# Reading a minibinder's interface with a bacterial ribosomal subunit interface protein

Our target is a bacterial ribosomal subunit interface protein: MQIQVNTGHNIEMQKDRAAEISGVVESSLSHYSDHITRVEIHLSDENSDKKEGYEDMRCMLEARLKGSQPIAVKHQAESLDLAISGAADKLVRLLESTIGRRREQQRRRADPDPSEPDQELAKEL

Our starting minibinder has 76 residues: SDAEYLFSEKDARIYAQFYADTAAKEEGKDPAKLQKVVDKFMKAFKKFKASGLSGEDAITMQGVLINAYDKEIAAQ

The predicted pose of the binder on its target:
């Protein structure tokens, strides 16, 4: 799986720190590496450069999956480390649920395709 | 609960703006065209939030909208 770290305008990131973050996220997702093609990590300082410790650090993870829609999670915390770990935990839990749904859908291949409602909202893009 | 996996309208705007800004910076794409795609995404996302979907159906629809947005940004 490919991992990319993206930082917002207010966050400067040394390459050693970016590599450490990528390693933490990769380690958290290792059980699902066969299902994931790419993970994007988006880090930002929310709402401005004021009020430290007000859950102003944000991590968003987007996982692109093989044969499924992408999954995205977010977590805000008072530090980058807490924001990253919280987002990784959410992503793992959502992957466990999503993989379960995917397996159930494969077992029910004869079921009608429930694509109509999803396509109506997506067409507005 | 399922609510912790769902983006608010604010969350969706933050995601969309970051992705568009990254595309402009790293790929040299036109920020004005990308901003139009952001606006289209937010319109669709607002309708999604107003729809009252919850649970697994909402998580699925969120993924569909994010994927459609990602593809549209890539096509610019």
């Amino acid at each position: 799986m490919q991992i990319q770290v993206n930082t917002g305008h207010n966050i400067e990131m040394q390459k050693d720190r970016a590599a450490e973050i990528s390693g933490v996220v990769e380690s958290s997702l290792s059980h699902y590496s066969d299902h994931i093609t790419r993970v994007e990590i988006h880090l930002s300082d929310e709402n401005s450069d004021k009020k430290e410790g007000y859950e102003d650090m944000r991590c968003m993870l987007e996982a692109r999956l093989k044969g499924s829609q992408p999954i995205a999670v977010k977590h805000q915390a008072e530090s980058l480390d807490l924001a990253i770990s919280g987002a990784a935990d959410k992503l793992v839990r959502l992957l466990e649920s999503t993989i379960g749904r995917r397996r159930e859908q494969q077992r029910r291949r004869a079921d009608p395709d429930p694509s109509e409602p999803d396509q109506e909202l997506a067409k507005e893009l | 609960s399922d609510a912790e996996y769902l983006f608010s309208e604010k969350d969706a705007r933050i995601y969309a703006q970051f992705y568009a800004d990254t595309a402009a910076k790293e790929e040299g794409k036109d920020p004005a065209k990308l901003q139009k795609v952001v606006d289209k995404f937010m319109k669709a996302f607002k309708k999604f939030k107003a729809s009252g979907l919850s649970g697994e159906d909402a998580i699925t629809m969120q993924g569909v909208l994010i994927n459609a947005y990602d593809k549209e940004i890539a096509a610019q």

The site spans a sheet and a neighboring helix. The binder's first helix lies across the target's strands, where Met60 sits among charged residues such as Arg58, Glu62 and Lys74. The binder's opening loop reaches target Lys90, Arg93 and Leu94, and its third helix meets the target loop at Gln69 and Pro70.

Every structure and binding outcome here is a computer prediction, with nothing measured. We compare each mutant with the template, the best design so far.

## 1. Glutamate 4 to phenylalanine

We begin in the binder's opening loop, changing glutamate 4, which forms a salt bridge with target Arg93, to phenylalanine. The mutant ranks far worse, and the calculation cannot place it reliably on the target. Trading a charge pair for an oily ring may be the cause, but we have no contacts to check.

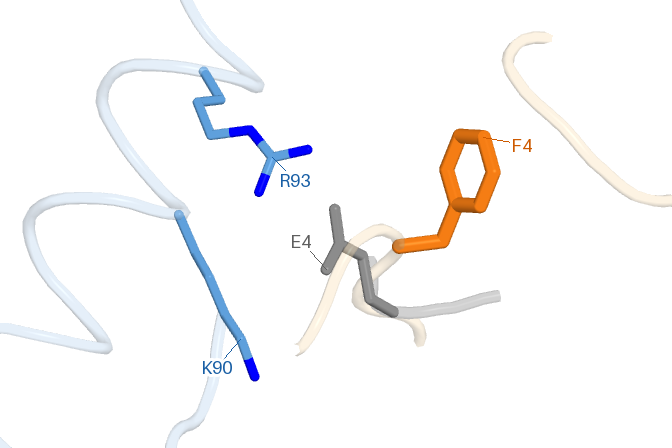
Glutamate 4 to phenylalanine, with the old side chain gray, the new one orange, and target Lys90 and Arg93 blue. Dashes in these pictures mark polar contacts in a single prediction; the description keeps to bonds found in a majority of the models.

## 2. Asparagine 67 to aspartate

In the binder's third helix, asparagine 67 hydrogen-bonds to target Gln69 and rests against Pro70. Changing it to aspartate leaves the prediction about level, and we keep the template. The Pro70 contact survives without the hydrogen bond, suggesting that this bond contributes little.

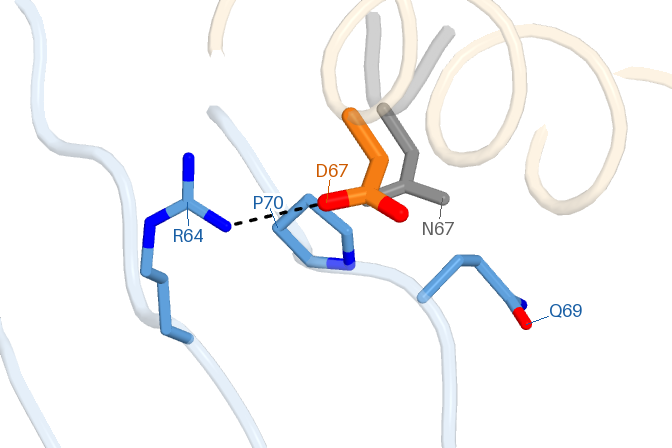
Asparagine 67 to aspartate, beside target Arg64, Gln69 and Pro70.

## 3. Phenylalanine 18 to methionine

Next we change phenylalanine 18, which touches target Gly8 and Ser44 from the first helix, to methionine. The modelled interaction gets stronger, and this mutant becomes the template. Met18 lies against target Thr7 and His42, while binder Asp11 gains contact with target Met60. The flexible chain may settle into this patch more easily than phenylalanine does.

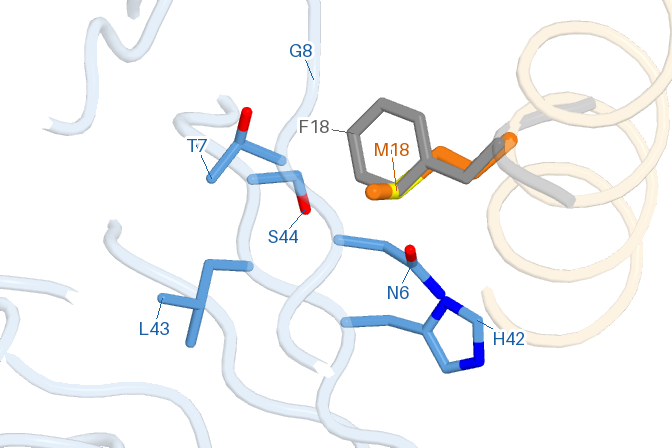
Phenylalanine 18 to methionine, near target Thr7, Gly8, His42 and Ser44.

## 4. Aspartate 57 to valine

Aspartate 57, in the binder's third helix, has no lasting contact with the target. Its substitution to valine is heavily disfavored by the calculation. Valine finds no partner either, although binder Phe41, Met61 and Gln62 gain target contacts. Those gains do not explain the drop; perhaps valine, a modest helix former, disturbs the binder's own structure.

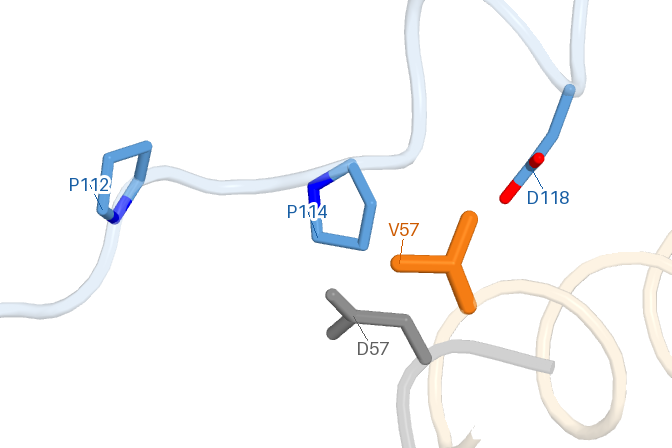
Aspartate 57 to valine, with target Pro112, Pro114 and Asp118.

## 5. Aspartate 11 to tryptophan and alanine 44 to tyrosine

Here we change aspartate 11 to tryptophan in the first helix and alanine 44 to tyrosine in the second. Asp11 forms salt bridges with target Arg58 and Lys74 and touches Met60, while binder Ala44 has no regular target partner. The mutant comes out far behind in the prediction, with no dependable bound arrangement. Putting a bulky ring where an acid meets positive charges is a plausible cause, but we cannot separate the substitutions.

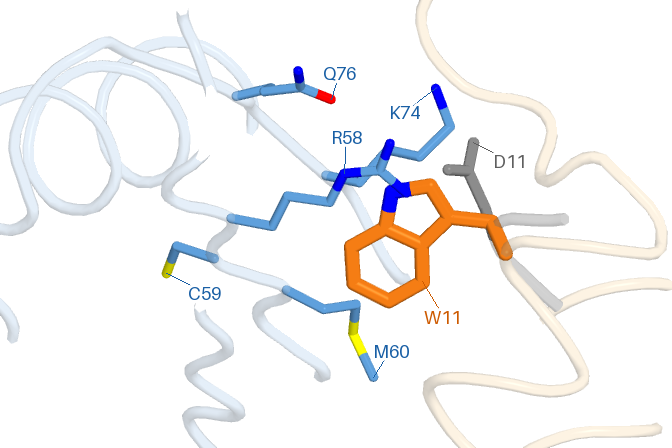
Aspartate 11 to tryptophan, among target Arg58, Met60, Lys74 and Gln76.

## 6. Isoleucine 14 to glutamate

Isoleucine 14, in the binder's first helix, leans on target Arg58 and Met60. Changing it to glutamate gives a poorer predicted binder. Glu14 forms a salt bridge with Arg58, but gives up Met60 and approaches the target's negative Glu46. Contacts elsewhere go too, including the bridge from binder Asp70 to target Arg64. Repulsion and lost nonpolar packing probably outweigh the new charge pair.

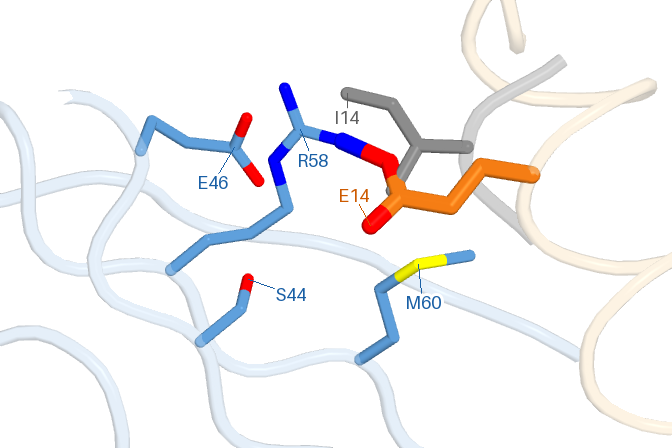
Isoleucine 14 to glutamate, near target Glu46, Arg58 and Met60.

## 7. Tyrosine 15 to methionine

Next door, binder tyrosine 15 touches target His42 and hydrogen-bonds to Glu62. When we change it to methionine, the modelled interaction gets weaker. Met15 contacts target Met60 instead, and binder Tyr19 picks up His42. A slender chain may cover the surface between His42 and Glu62 less well than a ring.

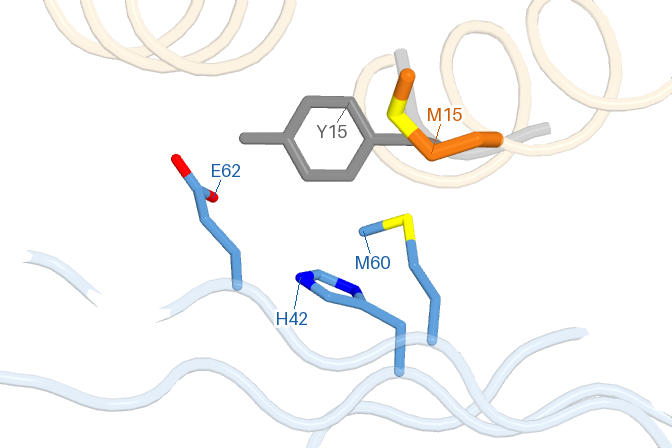
Tyrosine 15 to methionine, with target His42, Met60 and Glu62.

## 8. Leucine 65 to phenylalanine

Now we change leucine 65 to phenylalanine, at a third-helix position with no persistent target contact in this template. This mutant ranks worse. Phenylalanine does not engage the target either, so the contacts leave the loss unexplained.

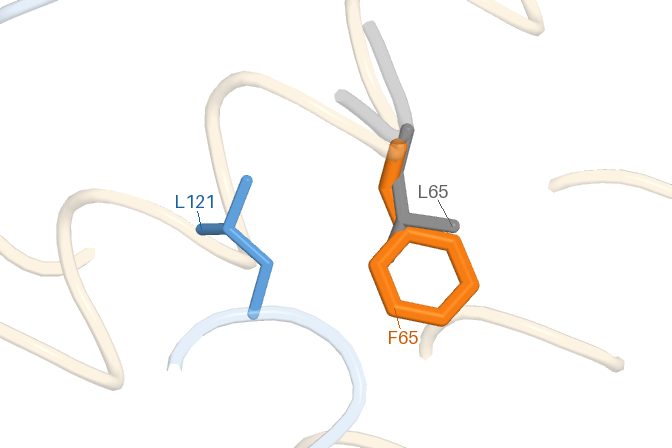
Leucine 65 to phenylalanine, with target Leu121.

## 9. Methionine 18 to tyrosine

We return to binder methionine 18, against target Thr7 and His42, and change it to tyrosine. The ranking hardly moves, so methionine stays. Tyr18 packs broadly and hydrogen-bonds to the target backbone at Asn6, Thr7, Gly8 and Leu43. However, the binder shifts: its Asp11 and Ile14 leave target Met60, and its Tyr15 loses the bond to target Glu62. The gains and losses seem to cancel.

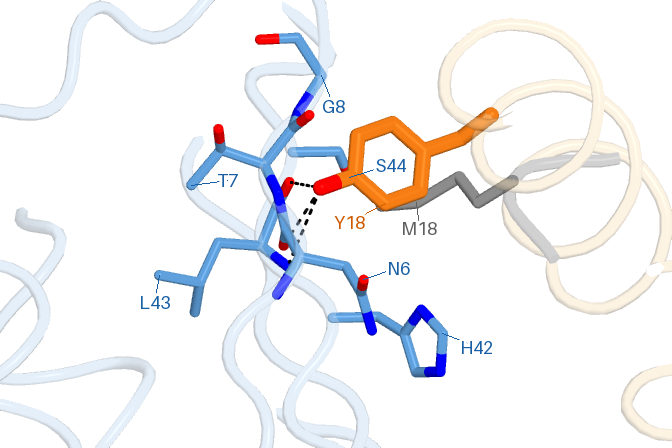
Methionine 18 to tyrosine, beside target Asn6 through Gly8 and His42 through Ser44.

## 10. Tyrosine 15 to phenylalanine

Binder tyrosine 15 rests on target His42 and offers its hydroxyl to Glu62. Changing it to phenylalanine removes just that hydroxyl. The mutant comes out far ahead in the prediction and is our new template. Phe15 packs against both His42 and Glu62. Binder Tyr19 also gains target Glu40 and His42, and binder Thr22 reaches target Asn6.

Together with the methionine result, this suggests that the ring is the useful part. The hydroxyl, despite its hydrogen bond, may keep the helix from seating closely.

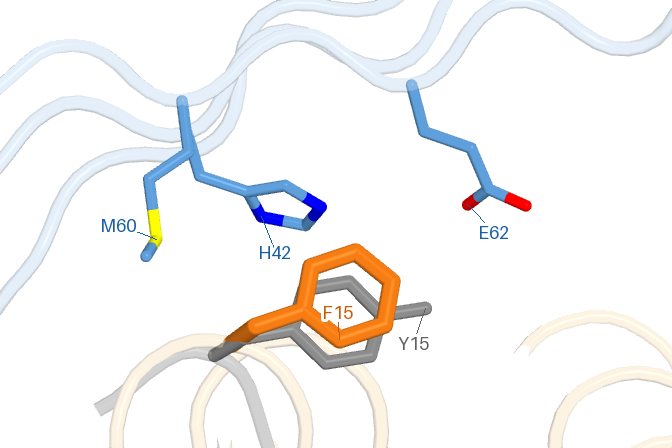
Tyrosine 15 to phenylalanine, with target His42, Met60 and Glu62.

## 11. Tyrosine 69 to leucine

Tyrosine 69, in the binder's third helix, makes no sustained target contact. Changing it to leucine makes little difference to the calculation, and the template stands. Leucine also stays out of the interface, which may explain the tolerance.

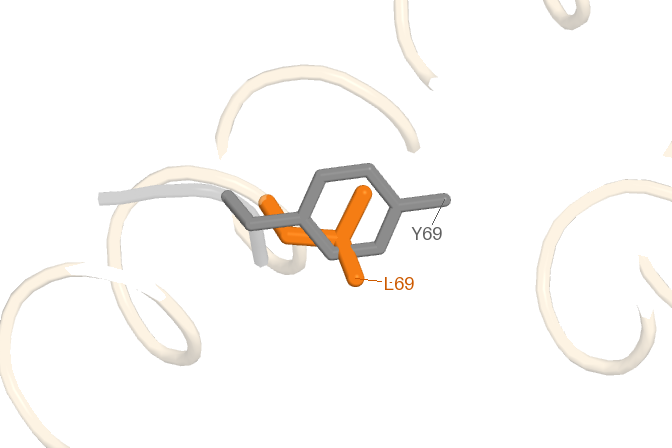
Tyrosine 69 to leucine, with no target residue near enough to show.

## 12. Valine 64 to isoleucine

On the same helix, valine 64 touches target Gln69, and changing it to isoleucine adds a single carbon. The result is a far poorer predicted binder. Ile64 still meets Gln69, but binder Asp11, Phe15 and Thr22 lose their contacts with target Met60, Glu62 and Asn6, respectively. Extra bulk here may nudge the first helix out of position.

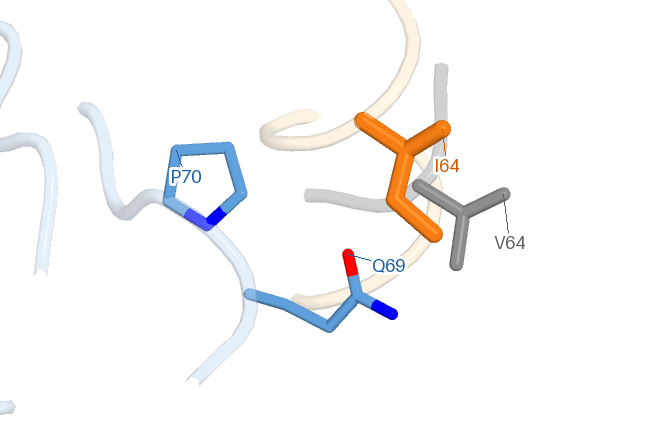
Valine 64 to isoleucine, beside target Gln69 and Pro70.

## 13. Methionine 18 to leucine and glycine 63 to histidine

This mutant combines methionine 18 to leucine with glycine 63 to histidine. The methionine contacts target Thr7 and His42, while the glycine, in the third helix, only grazes target Gln69 and Pro70. The pair ranks far worse, and no trustworthy placement emerges. Histidine might crowd the target loop, or branched leucine might fit the sheet poorly; either or both could be responsible.

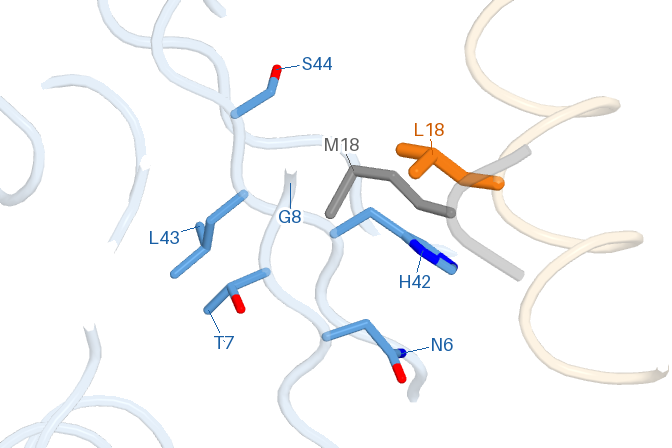
Methionine 18 to leucine, near target Asn6, Thr7, His42 and Ser44.

## 14. Aspartate 11 to glutamate

Binder aspartate 11 pairs with target Arg58 and Lys74 and touches Met60. Changing it to glutamate keeps the charge on a longer chain. The calculation disfavors this substitution. Glu11 holds Met60 and Lys74 but loses the Arg58 bridge, while the binder's opening loop gains contacts. Reach appears to matter here as well as charge.

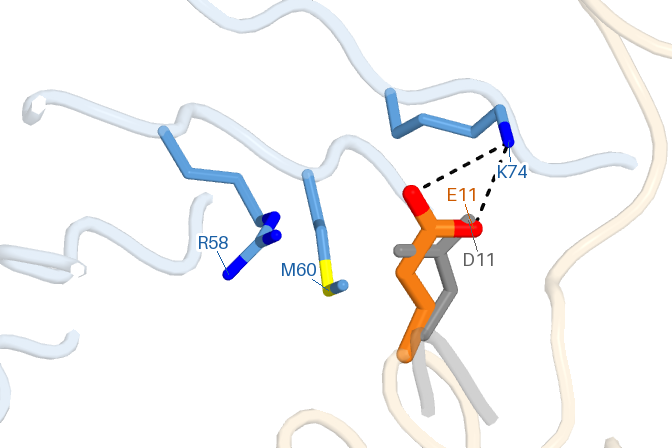
Aspartate 11 to glutamate, among target Arg58, Met60 and Lys74.

## 15. Asparagine 67 to tryptophan

We revisit binder asparagine 67, bonded to target Gln69 and touching Pro70, and change it to tryptophan. Predicted binding is essentially unchanged, and asparagine remains. The ring spreads over target Ser68, Gln69 and Pro70, but binder Val64 loses Gln69. With aspartate also tolerated, this position looks permissive.

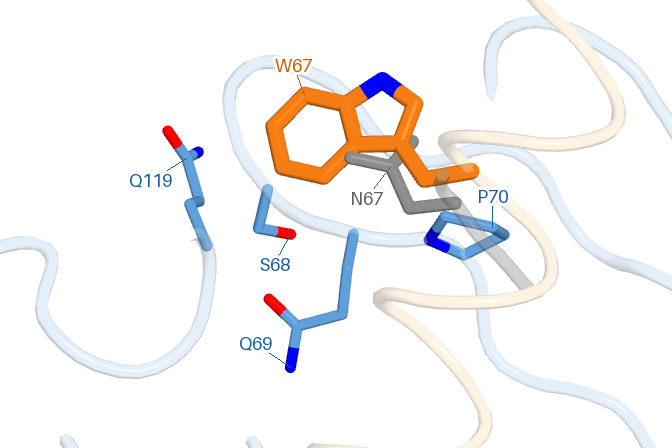
Asparagine 67 to tryptophan, with target Ser68, Gln69 and Pro70.

## 16. Tyrosine 19 to lysine and threonine 22 to glutamine

In the first helix, we change tyrosine 19 to lysine and threonine 22 to glutamine. The tyrosine lies against target Glu40 and His42 and hydrogen-bonds to Arg64; the threonine touches target Asn6. This mutant is favored by the calculation and becomes the template.

Lys19 keeps His42 and forms salt bridges with target Glu40 and Glu62, although the positive Arg64 is close. Gln22 hydrogen-bonds to target Asn6, and binder Met18 adds a backbone hydrogen bond there. Charge matching and polar reach may both help, but neither substitution is tested alone.

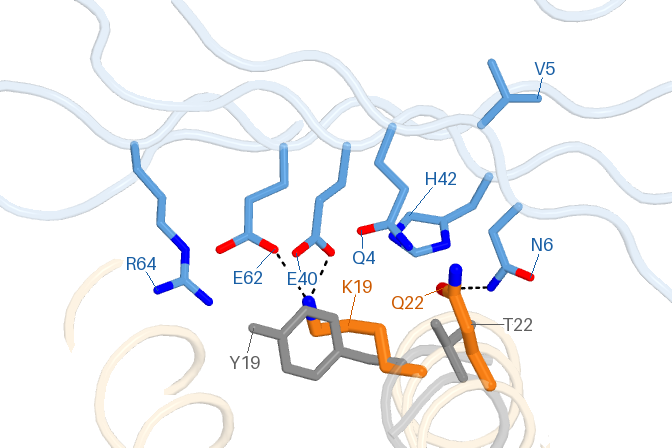
Tyrosine 19 to lysine and threonine 22 to glutamine, facing target Asn6, Glu40, His42, Glu62 and Arg64.

## The best design and what the target asks for

The best design carries Phe15, Met18, Lys19 and Gln22, and ranks far better than the start in the prediction: SDAEYLFSEKDARIFAQMKADQAAKEEGKDPAKLQKVVDKFMKAFKKFKASGLSGEDAITMQGVLINAYDKEIAAQ

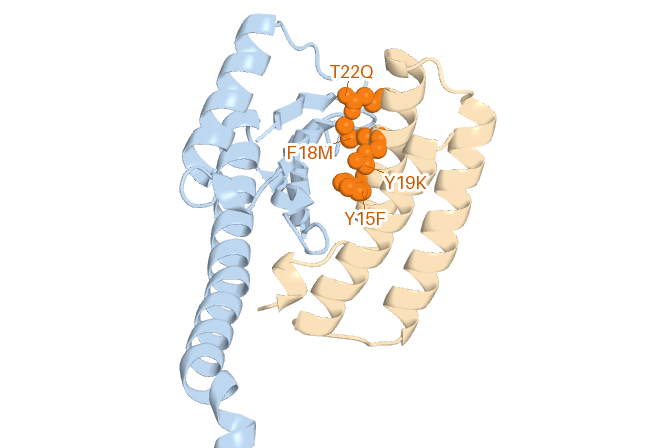
The final complex, with the target pale blue, the binder pale orange, and side chains that differ from the start as orange spheres.

The predictions favor a first helix fitted closely to the target's sheet. They prefer a short acid at binder position 11 by target Lys74, a nonpolar chain at 14 against target Arg58 and Met60, and a ring without a hydroxyl at 15 over target His42 and Glu62. At binder position 18, methionine and tyrosine do about equally well. Lysine at 19 and glutamine at 22 are favored together, facing the target's Glu40, Glu62 and Asn6.

Around that core, binder Tyr5 and Ile59 cover target Leu94, Phe7 lies along target Ala72 through Lys74, and binder Glu56 and Asp70 pair with target Arg101 and Arg64, though none of these is varied here. The calculation favors keeping binder Glu4 and the compact Val64, and allows some freedom at 67 and 69.

Finally, the predictions argue against an acid at binder position 14, a longer acid at 11 and added bulk at 64. They also warn against assuming that a residue without target contacts is free to change, since the substitutions at binder Asp57 and Leu65 both weaken the modelled interaction.